# Fitting a nanobody to an Sce7726 family protein

An exposed β-strand poses a chemical problem: its backbone is content to hydrogen-bond with water, so a binder must replace that water while accommodating the neighboring side chains. On this Sce7726 family protein from the Terrabacteria group, those neighbors are a mixture of greasy, acidic and basic groups, supplied by the strand and nearby helices.

Target sequence: MRDRDVRVSLLRHLHHEHQEPGTLFVDELDLGGLVRVDVAAINGSLWGYEIKSARDTLRRLPLQVEVYSRVLDHAALVVADRHHEHALDLLPDWWQIYVATATPDGVELMLERPGGQNPDVDPMQLAQLLWRDEALAELAERGLDRGVRSKPRRAVWQRLAESLDLPELQRCVRQRLKTRVGWRVGR

Starting nanobody: QVQLVESGGGLVQAGGSLRLSCAASGSISRSIGMGWYRQAPGKQRELVAAIYGGNSIKYADSVKGRFTISRDNAKNTVYLQMNSLKPGDTAVYYCNLLEANGKVYPSYWGQGTQVTVSS

Predicted starting complex, target first:
């Protein structure tokens, strides 16, 4: 069972589950240069899905859990059965779990544990999902960009995270990600 | 940029048949799949049938054996043949397309077509 087969099955499953108009799915969403979310779904919430196939180890999972849990509204592990029990010890209770199994027609996903809402989103880590230009534009729209217009991106992110309450920051990050022009070529 | 136009809805008596069509137009990089969803008044939109690459097809349990999804790739069109219709099939039927476009997968919806099944 290859990672690509799990990813295809996951995308089809998520397409069925996320029917909100305007939902965008994104491969390999970068989280501050530390980790990349295998598949993200962006709608009224920011969802992240991590894949651990039978050929993967769980060595990086603790770091991934820490980083994902600072920015995502909902997080899920899609895990091969051989890793399932060990993965339970590594995940916060609010993380969703799917078990992936091979079938003649591909990969079947079974929901083992429903997820919940992330209780601990970090505004500064969340703001860092925006490109500098996006973050500066959000500040400028609110008249809050004075003093940071020429500063490095970290100063821009910090101003944004300090200036907006968390729900407004979450909303503007999702809006910018959904409308981001450079997705195909990257930045 | 992608437009989906449904047709073929209407009023039909229970036990009857309808064939829905959905034509996709515009600039499509790569279609992951197309499908049909339906929404009755006051209810959530639900999957009816979807067809993905490699002719992978999924049906809702409530329509298995009665509905058949098919696709004409030359016309970028998906069809839903609905047989043995029941009053419970009454809904607005929406076409959906999932595109792959670089690292993003946009989802597109049609305007919907009404299907009404009378007793």
């Amino acid at each position: 069972m290859r990672d690509r087969d799990v990813r295809v099955s996951l995308l089809r499953h998520l397409h069925h589950e996320h029917q909100e108009p305007g939902t965008l799915f994104v491969d390999e969403l970068d989280l501050g240069g530390l980790v990349r979310v295998d598949v993200a779904a962006i709608n009224g919430s920011l969802w992240g899905y991590e894949i651990k196939s039978a050929r993967d180890t769980l060595r990086r999972l603790p770091l991934q859990v820490e980083v994902y849990s600072r920015v995502l509204d909902h997080a899920a592990l899609v895990v091969a059965d051989r890793h399932h029990e060990h993965a339970l010890d590594l995940l916060p209770d609010w993380w969703q779990i799917y078990v992936a199994t091979a079938t003649p027609d591909g990969v079947e996903l079974m929901l083992e544990r429903p997820g919940g809402q992330n209780p601990d989103v970090d505004p500064m880590q969340l703001a860092q999902l925006l490109w500098r230009d996006e973050a500066l534009a959000e500040l400028a729209e609110r008249g809050l960009d004075r003093g940071v217009r020429s500063k490095p991106r970290r100063a821009v992110w910090q101003r944004l995270a300090e200036s907006l309450d968390l729900p407004e920051l979450q909303r503007c990050v999702r809006q910018r990600l959904k409308t981001r022009v450079g997705w195909r070529v990257g930045r | 940029q992608v437009q989906l136009v449904e047709s073929g809805g209407g009023l039909v008596q229970a036990g009857g048949s309808l064939r829905l069509s959905c034509a996709a137009s515009g600039s499509i990089s790569r279609s992951i799949g197309m499908g049909w969803y339906r929404q009755a008044p006051g209810k959530q939109r639900e999957l009816v049938a979807a067809i993905y690459g490699g002719n992978s097809i999924k049906y809702a349990d409530s329509v298995k054996g009665r509905f058949t999804i098919s696709r004409d790739n030359a016309k970028n069109t998906v069809y839903l043949q609905m047989n043995s219709l029941k009053p419970g099939d009454t809904a607005v039927y929406y076409c959906n397309l999932l595109e792959a476009n670089g690292k993003v997968y946009p989802s597109y919806w049609g305007q919907g077509t009404q299907v009404t099944v009378s007793s």

Every structure and binding outcome here is computed, not measured. Numbering is sequential along each chain, rather than following an antibody scheme. All substitutions are in the nanobody, and each variant is compared with its parent, the best design so far.

## I57→T, N101→S, K103→R

Q: I57 in CDR2 has no steady contact. In CDR3, N101 rests on target R184, while K103 hydrogen-bonds to the backbone of target D27 and E28 and lies against W183. Is predicted binding diminished by I57→T, N101→S and K103→R?

A: Yes, diminished. R103 adds backbone bonds to target W183 and R187, but S101 only grazes R184, and binder P106 leaves target L24. T57 remains unengaged. The lost packing may outweigh the added bonds.

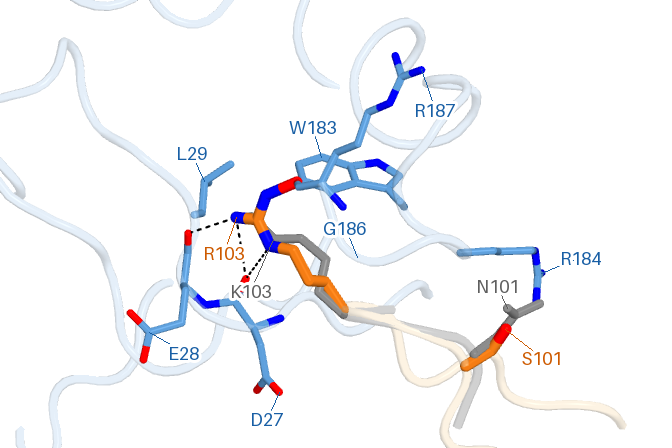
K103→R and N101→S near target D27, W183 and R184, with old side chains gray, new ones orange and target residues blue. Only one of the repeated predictions is pictured each time, with dashes for its possible hydrogen bonds; only those that persist from model to model count as bonds in the text.

## N96→T, G102→A, S107→G

Q: In CDR3, N96 hydrogen-bonds to target H15, G102 has no steady partner, and S107 brushes target H15 and T23. Do N96→T, G102→A and S107→G leave predicted binding unchanged?

A: No, it drops sharply, and no reliable complex emerges. Threonine may be too short to reach H15, or moving a glycine may disturb the loop.

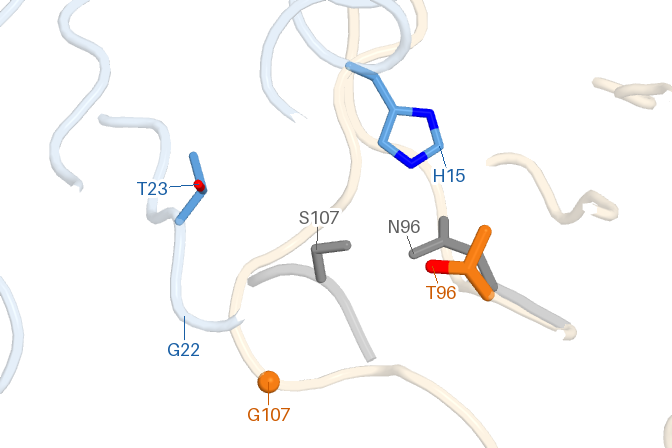
S107→G and N96→T, overlaid on the parent's pose, near target H15 and T23.

## S29→T, Y52→V

Q: S29 in CDR1 has no steady contact; Y52 in CDR2 lies against target R12 and hydrogen-bonds to H15. What is the net predicted effect of S29→T and Y52→V?

A: A net loss in binding. T29 stays unengaged, and V52 only skims target V8 and R12. The nanobody shifts, gaining a salt bridge from its K58 to target E108 but losing packing on target Q19, L24 and F25. Valine probably cannot replace a broad ring against arginine.

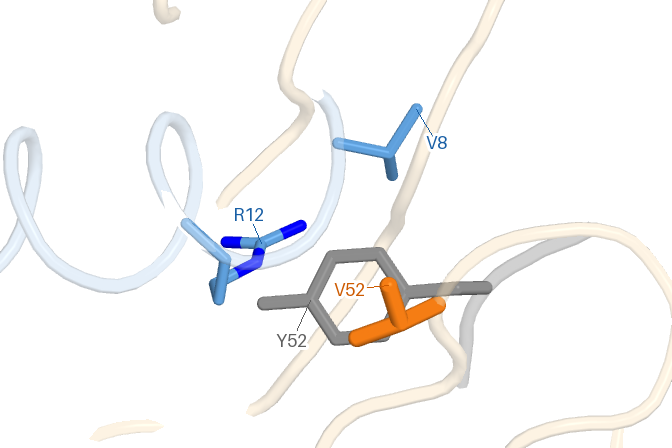
Y52→V near target V8 and R12, with the parent overlaid on the new pose.

## N101→S, K103→R, P106→Q

Q: N101 touches target R184, K103 binds along target D27 and E28, and P106 in CDR3 rests on target L24. How do N101→S, K103→R and P106→Q affect predicted binding?

A: Neutral. S101 and binder G102 hydrogen-bond to the backbone of target R184, R103 reaches target R187, and Q106 keeps L24. Binder L47 loses target H16, so gains and losses may roughly cancel.

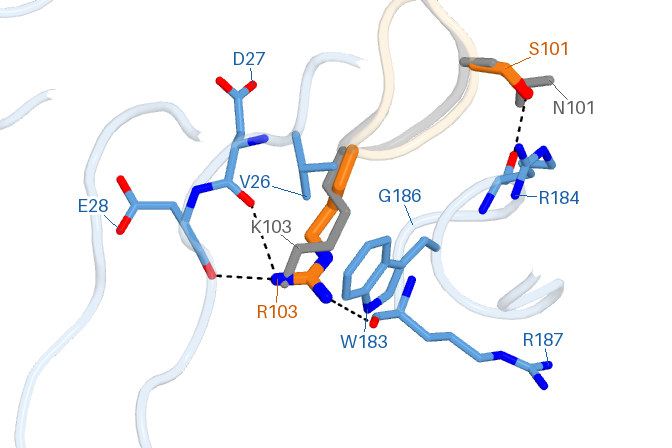
K103→R and N101→S near target D27, W183, R184 and R187.

## G102→T, Y105→N

Q: G102 has no steady partner. Y105 in CDR3 pairs with the backbone of target F25, packs against L11, F25 and D27, and hydrogen-bonds to D27. True or false: G102→T with Y105→N is predicted to favor binding.

A: False; it strongly disfavors binding, leaving no trustworthy pose. Asparagine likely cannot cover the greasy patch as tyrosine does, though losing the flexible glycine may also matter.

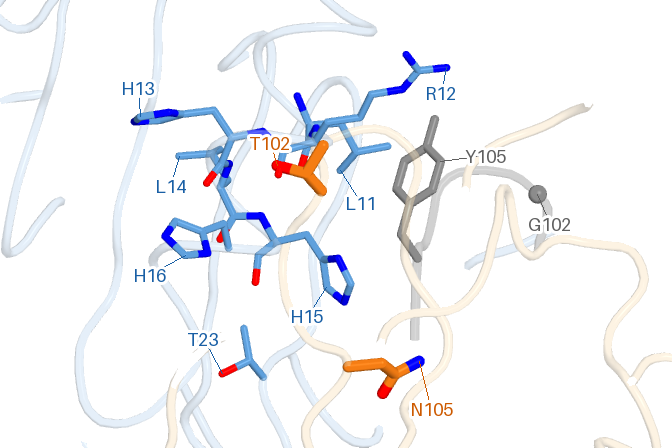
Y105→N and G102→T, overlaid on the parent's pose, near target L11, H15 and T23.

## Y52→N, G53→L, L98→A

Q: Y52 engages target R12 and H15, G53 in CDR2 grazes R12, and L98 in CDR3 nestles against target L11, H15 and F25. Is predicted binding diminished by Y52→N, G53→L and L98→A?

A: Yes, greatly, and the nanobody's placement becomes uncertain. Shrinking two packing residues plausibly leaves gaps, while leucine at 53 could crowd R12.

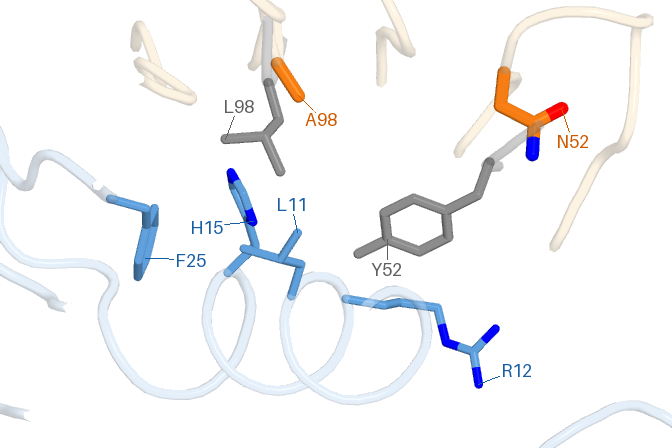
L98→A and Y52→N near target L11, R12, H15 and F25.

## N101→S

Q: N101 leans on target R184. Does N101→S alone leave predicted binding unchanged?

A: No, it falls steeply. Serine scarcely reaches target W183 or R184. Since it bonds to R184 when accompanied by R103 and Q106, its value seems to depend on the surrounding loop.

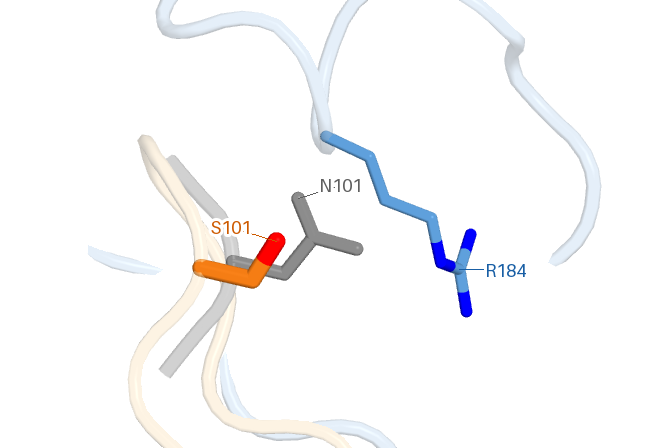
N101→S beside target R184.

## G53→F, N101→D

Q: G53 sits just within reach of target R12, and N101 meets target R184. What is the net predicted effect of G53→F and N101→D?

A: A large net loss in binding, with no dependable pose. Phenylalanine may not fit where glycine sits, and an acid placed near arginine does not rescue the variant.

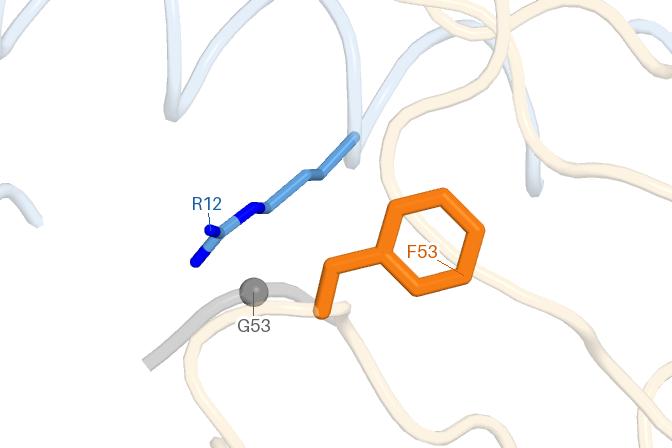
G53→F, overlaid on the parent's pose, beside target R12.

## K103→R, P106→E

Q: K103 contacts target D27, E28 and W183, and P106 covers target L24. How do K103→R and P106→E affect predicted binding?

A: Positive. R103 keeps the backbone bonds to target D27 and E28 and adds one to W183. E106 retains L24 and forms a salt bridge with target R184, although binder V104 loses target V26. Together they may tie the loop to both strand and helix. This variant becomes the parent.

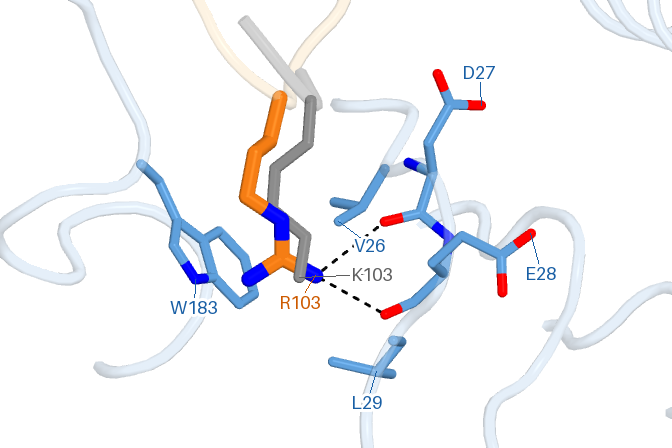
K103→R near target D27, E28 and W183.

## S29→F, N101→D

Q: S29 has no steady contact, while N101 now touches target R184 and hydrogen-bonds to the backbone of V185. True or false: S29→F with N101→D is predicted to favor binding.

A: False; it heavily disfavors binding, and no convincing complex forms. Aspartate lacks the side-chain amide that can donate a hydrogen bond, but the new ring could also be responsible.

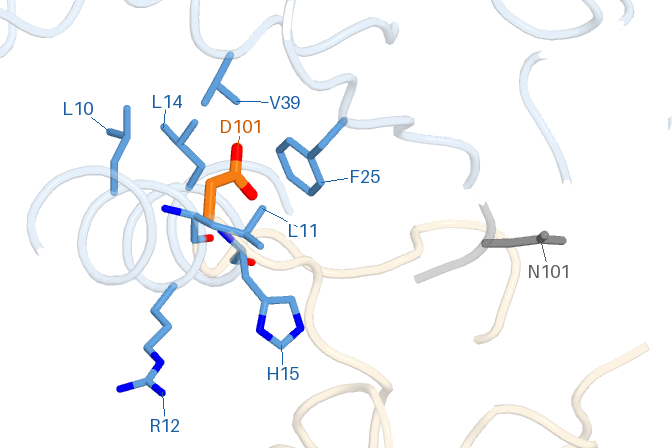
N101→D, overlaid on the parent's pose, with target L11, R12, H15 and F25.

## G33→I

Q: G33 in CDR1 makes no steady contact. Is predicted binding diminished by G33→I?

A: No; it is enhanced. I33 packs against target R12 and H15, apparently filling space that glycine leaves empty. This seems to outweigh the contacts that binder L47 and Y52 lose with target H16. I33 is carried forward.

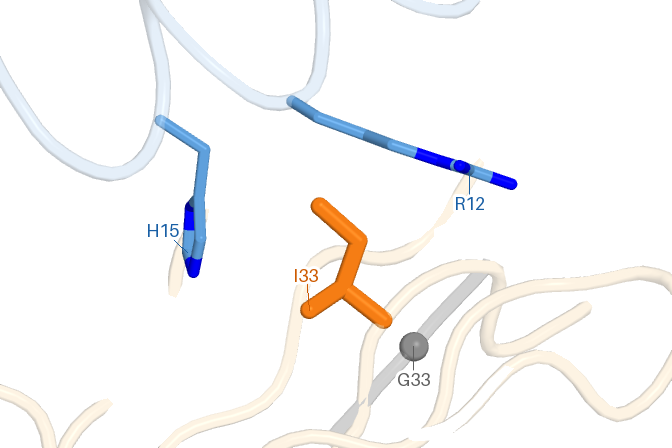
G33→I beside target R12 and H15.

## R30→N, I33→T, N101→D

Q: R30 in CDR1 has no steady partner, I33 covers target R12 and H15, and N101 engages target R184 and V185. Do R30→N, I33→T and N101→D leave predicted binding unchanged?

A: No, it declines markedly. T33 keeps only H15, and binder Y37 loses a hydrogen bond to target H16. N30 is unengaged. D101 retains asparagine's contacts, so a lost bond there is not the explanation; reduced helix coverage or the more negative charge might be.

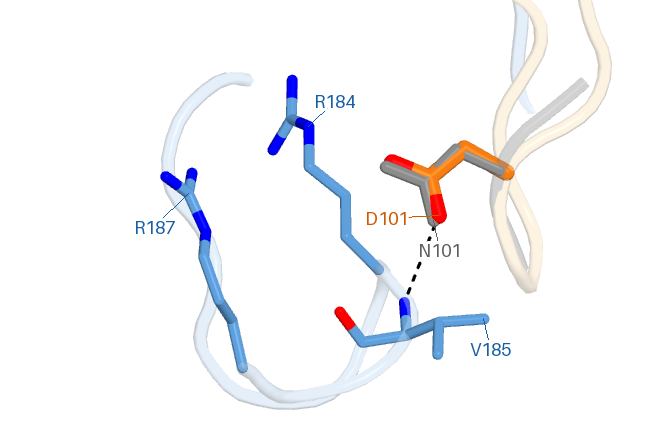
N101→D near target R184, V185 and R187.

## M34→L, N101→S, E106→Q

Q: M34 in CDR1 has no steady contact, N101 meets target R184 and V185, and E106 packs against target L24 and pairs with R184. What is the net predicted effect of M34→L, N101→S and E106→Q?

A: A net gain in binding, despite the lost salt bridge. S101 bonds to the backbone of target R184, and Q106 to that of T23 while keeping L24. Binder R103 gains target R187, and binder V104 regains target V26. L34 stays off the interface. The loop may seat better, though no single substitution can be credited. All three enter the parent.

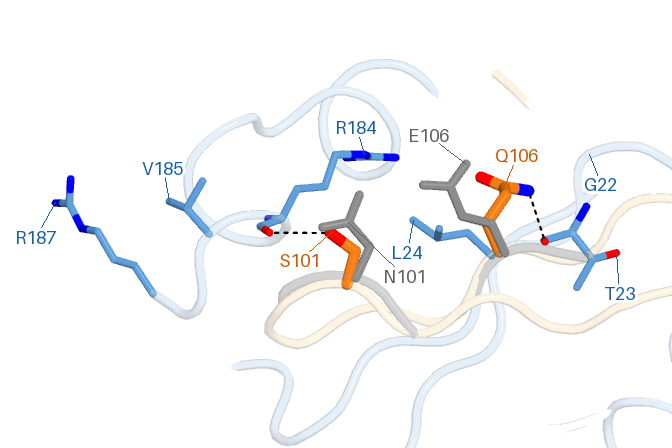
E106→Q and N101→S near target T23, L24 and R184.

## Y52→E, R103→F, Q106→D

Q: Y52 rests on target R12. R103 bonds to the backbone of target D27, E28, W183 and R187, close to the like-charged R36. Q106 holds target T23 and L24. How do Y52→E, R103→F and Q106→D affect predicted binding?

A: Negative, strongly so, with no credible pose. Phenylalanine's side chain cannot donate hydrogen bonds, and the two acids probably pack less well than the residues they replace.

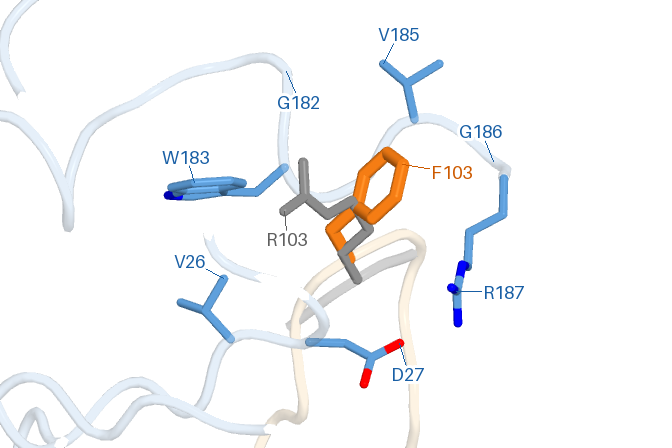
R103→F near target D27, W183 and R187.

## L97→F, S107→V

Q: L97 in CDR3 grazes target H15, and S107 now pairs with the backbone of target T23. True or false: L97→F with S107→V is predicted to favor binding.

A: False; it disfavors binding considerably. V107 keeps that pairing and adds packing on target H15 and F25, while F97 still only grazes H15. Binder Y37 loses packing on target H16, and Q106 its bond to T23. Added bulk may displace neighbors, but the contacts hardly explain so large a drop.

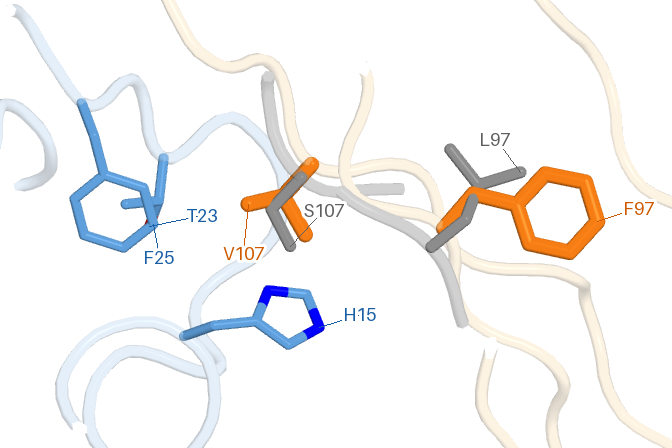
S107→V and L97→F near target H15, T23 and F25.

## N96→Q, V104→Q

Q: N96 hydrogen-bonds to target H15, and V104 in CDR3 sits among target L24, V26, W183 and R184. Is predicted binding diminished by N96→Q and V104→Q?

A: Yes, severely, and the pose is no longer well defined. Glutamine at 104 would put a polar amide in a largely greasy hollow, and at 96 it may overshoot H15.

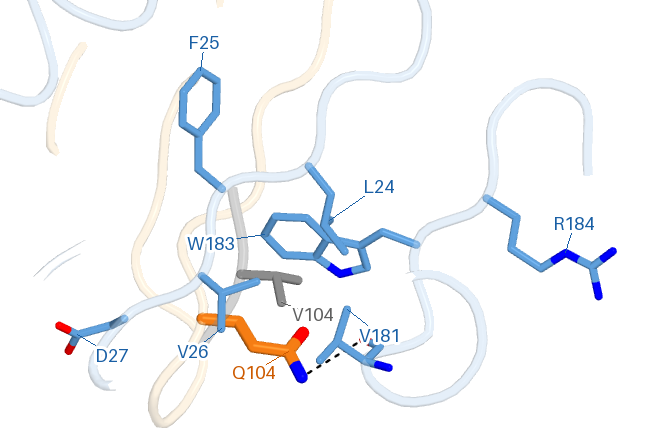
V104→Q among target L24, V26, W183 and R184.

## I33→L, S101→E

Q: I33 packs against target R12 and H15, and S101 bonds to the backbone of target R184. Do I33→L and S101→E leave predicted binding unchanged?

A: No, it goes far down. L33 loses R12, and E101 touches R184 without the backbone bond. Binder Q106 and S107 also lose their bonds to target T23, and Q106 leaves L24. Altered branching at 33 or the longer acid at 101 may unseat the loop.

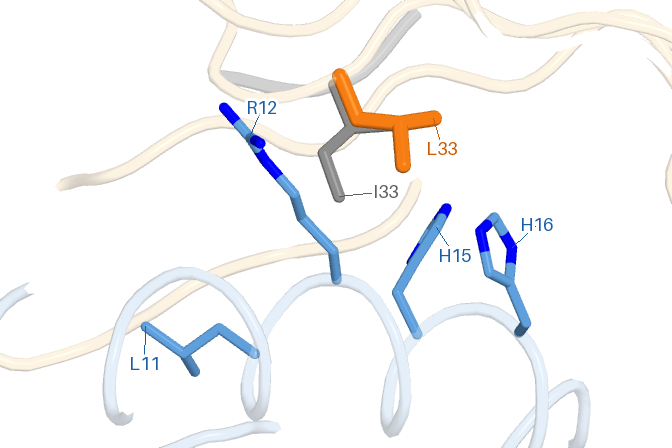
I33→L near target R12 and H15.

## The resulting design

The best design carries G33→I, M34→L, N101→S, K103→R and P106→Q. Its modelled interface is confident, and its predicted binding is far better than that of the starting nanobody.

Final sequence: QVQLVESGGGLVQAGGSLRLSCAASGSISRSIILGWYRQAPGKQRELVAAIYGGNSIKYADSVKGRFTISRDNAKNTVYLQMNSLKPGDTAVYYCNLLEASGRVYQSYWGQGTQVTVSS

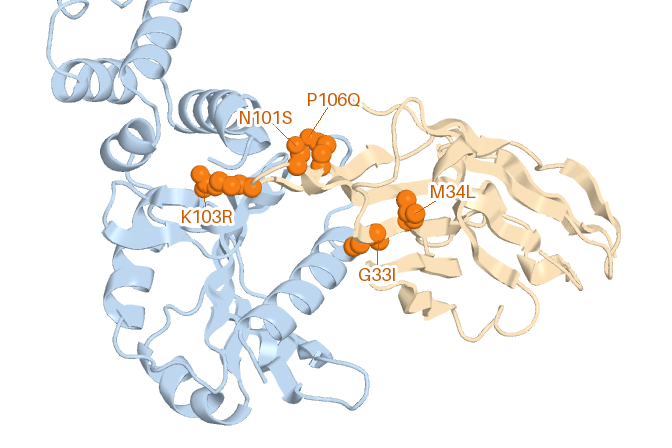
The final complex, with the target pale blue, the binder pale orange and side chains that differ from the start as orange spheres.

## What this target wants

The predictions favor a CDR3 that pairs with the target's backbone, through R103 at D27, Y105 at F25 and S107 at T23. Around that pairing they favor a compact hydrophobic V104 against target L24, V26 and W183, an aromatic Y105 over target L11 and F25, and an aliphatic L98 against target H15 and F25. Long, hydrogen-bonding R103 also reaches target W183 and R187. Small, polar S101 and neutral Q106 add backbone bonds, but serine fares well only in combination.

At the helix bearing target R12 and H15, the predictions favor branched, hydrophobic I33, the only gain isolated by a single substitution, alongside aromatic Y52 and the short amide of N96. Framework Y37 and W109 meet target H16 and Q19.

Features to avoid, inferred mostly from combined substitutions, are acids at 101, replacements for the glycines at 53 and 102, added bulk at 97 and 107, a polar residue at 104, and smaller side chains at 33, 52, 98 and 105. Extra contacts or opposite charges alone do not assure better predicted binding.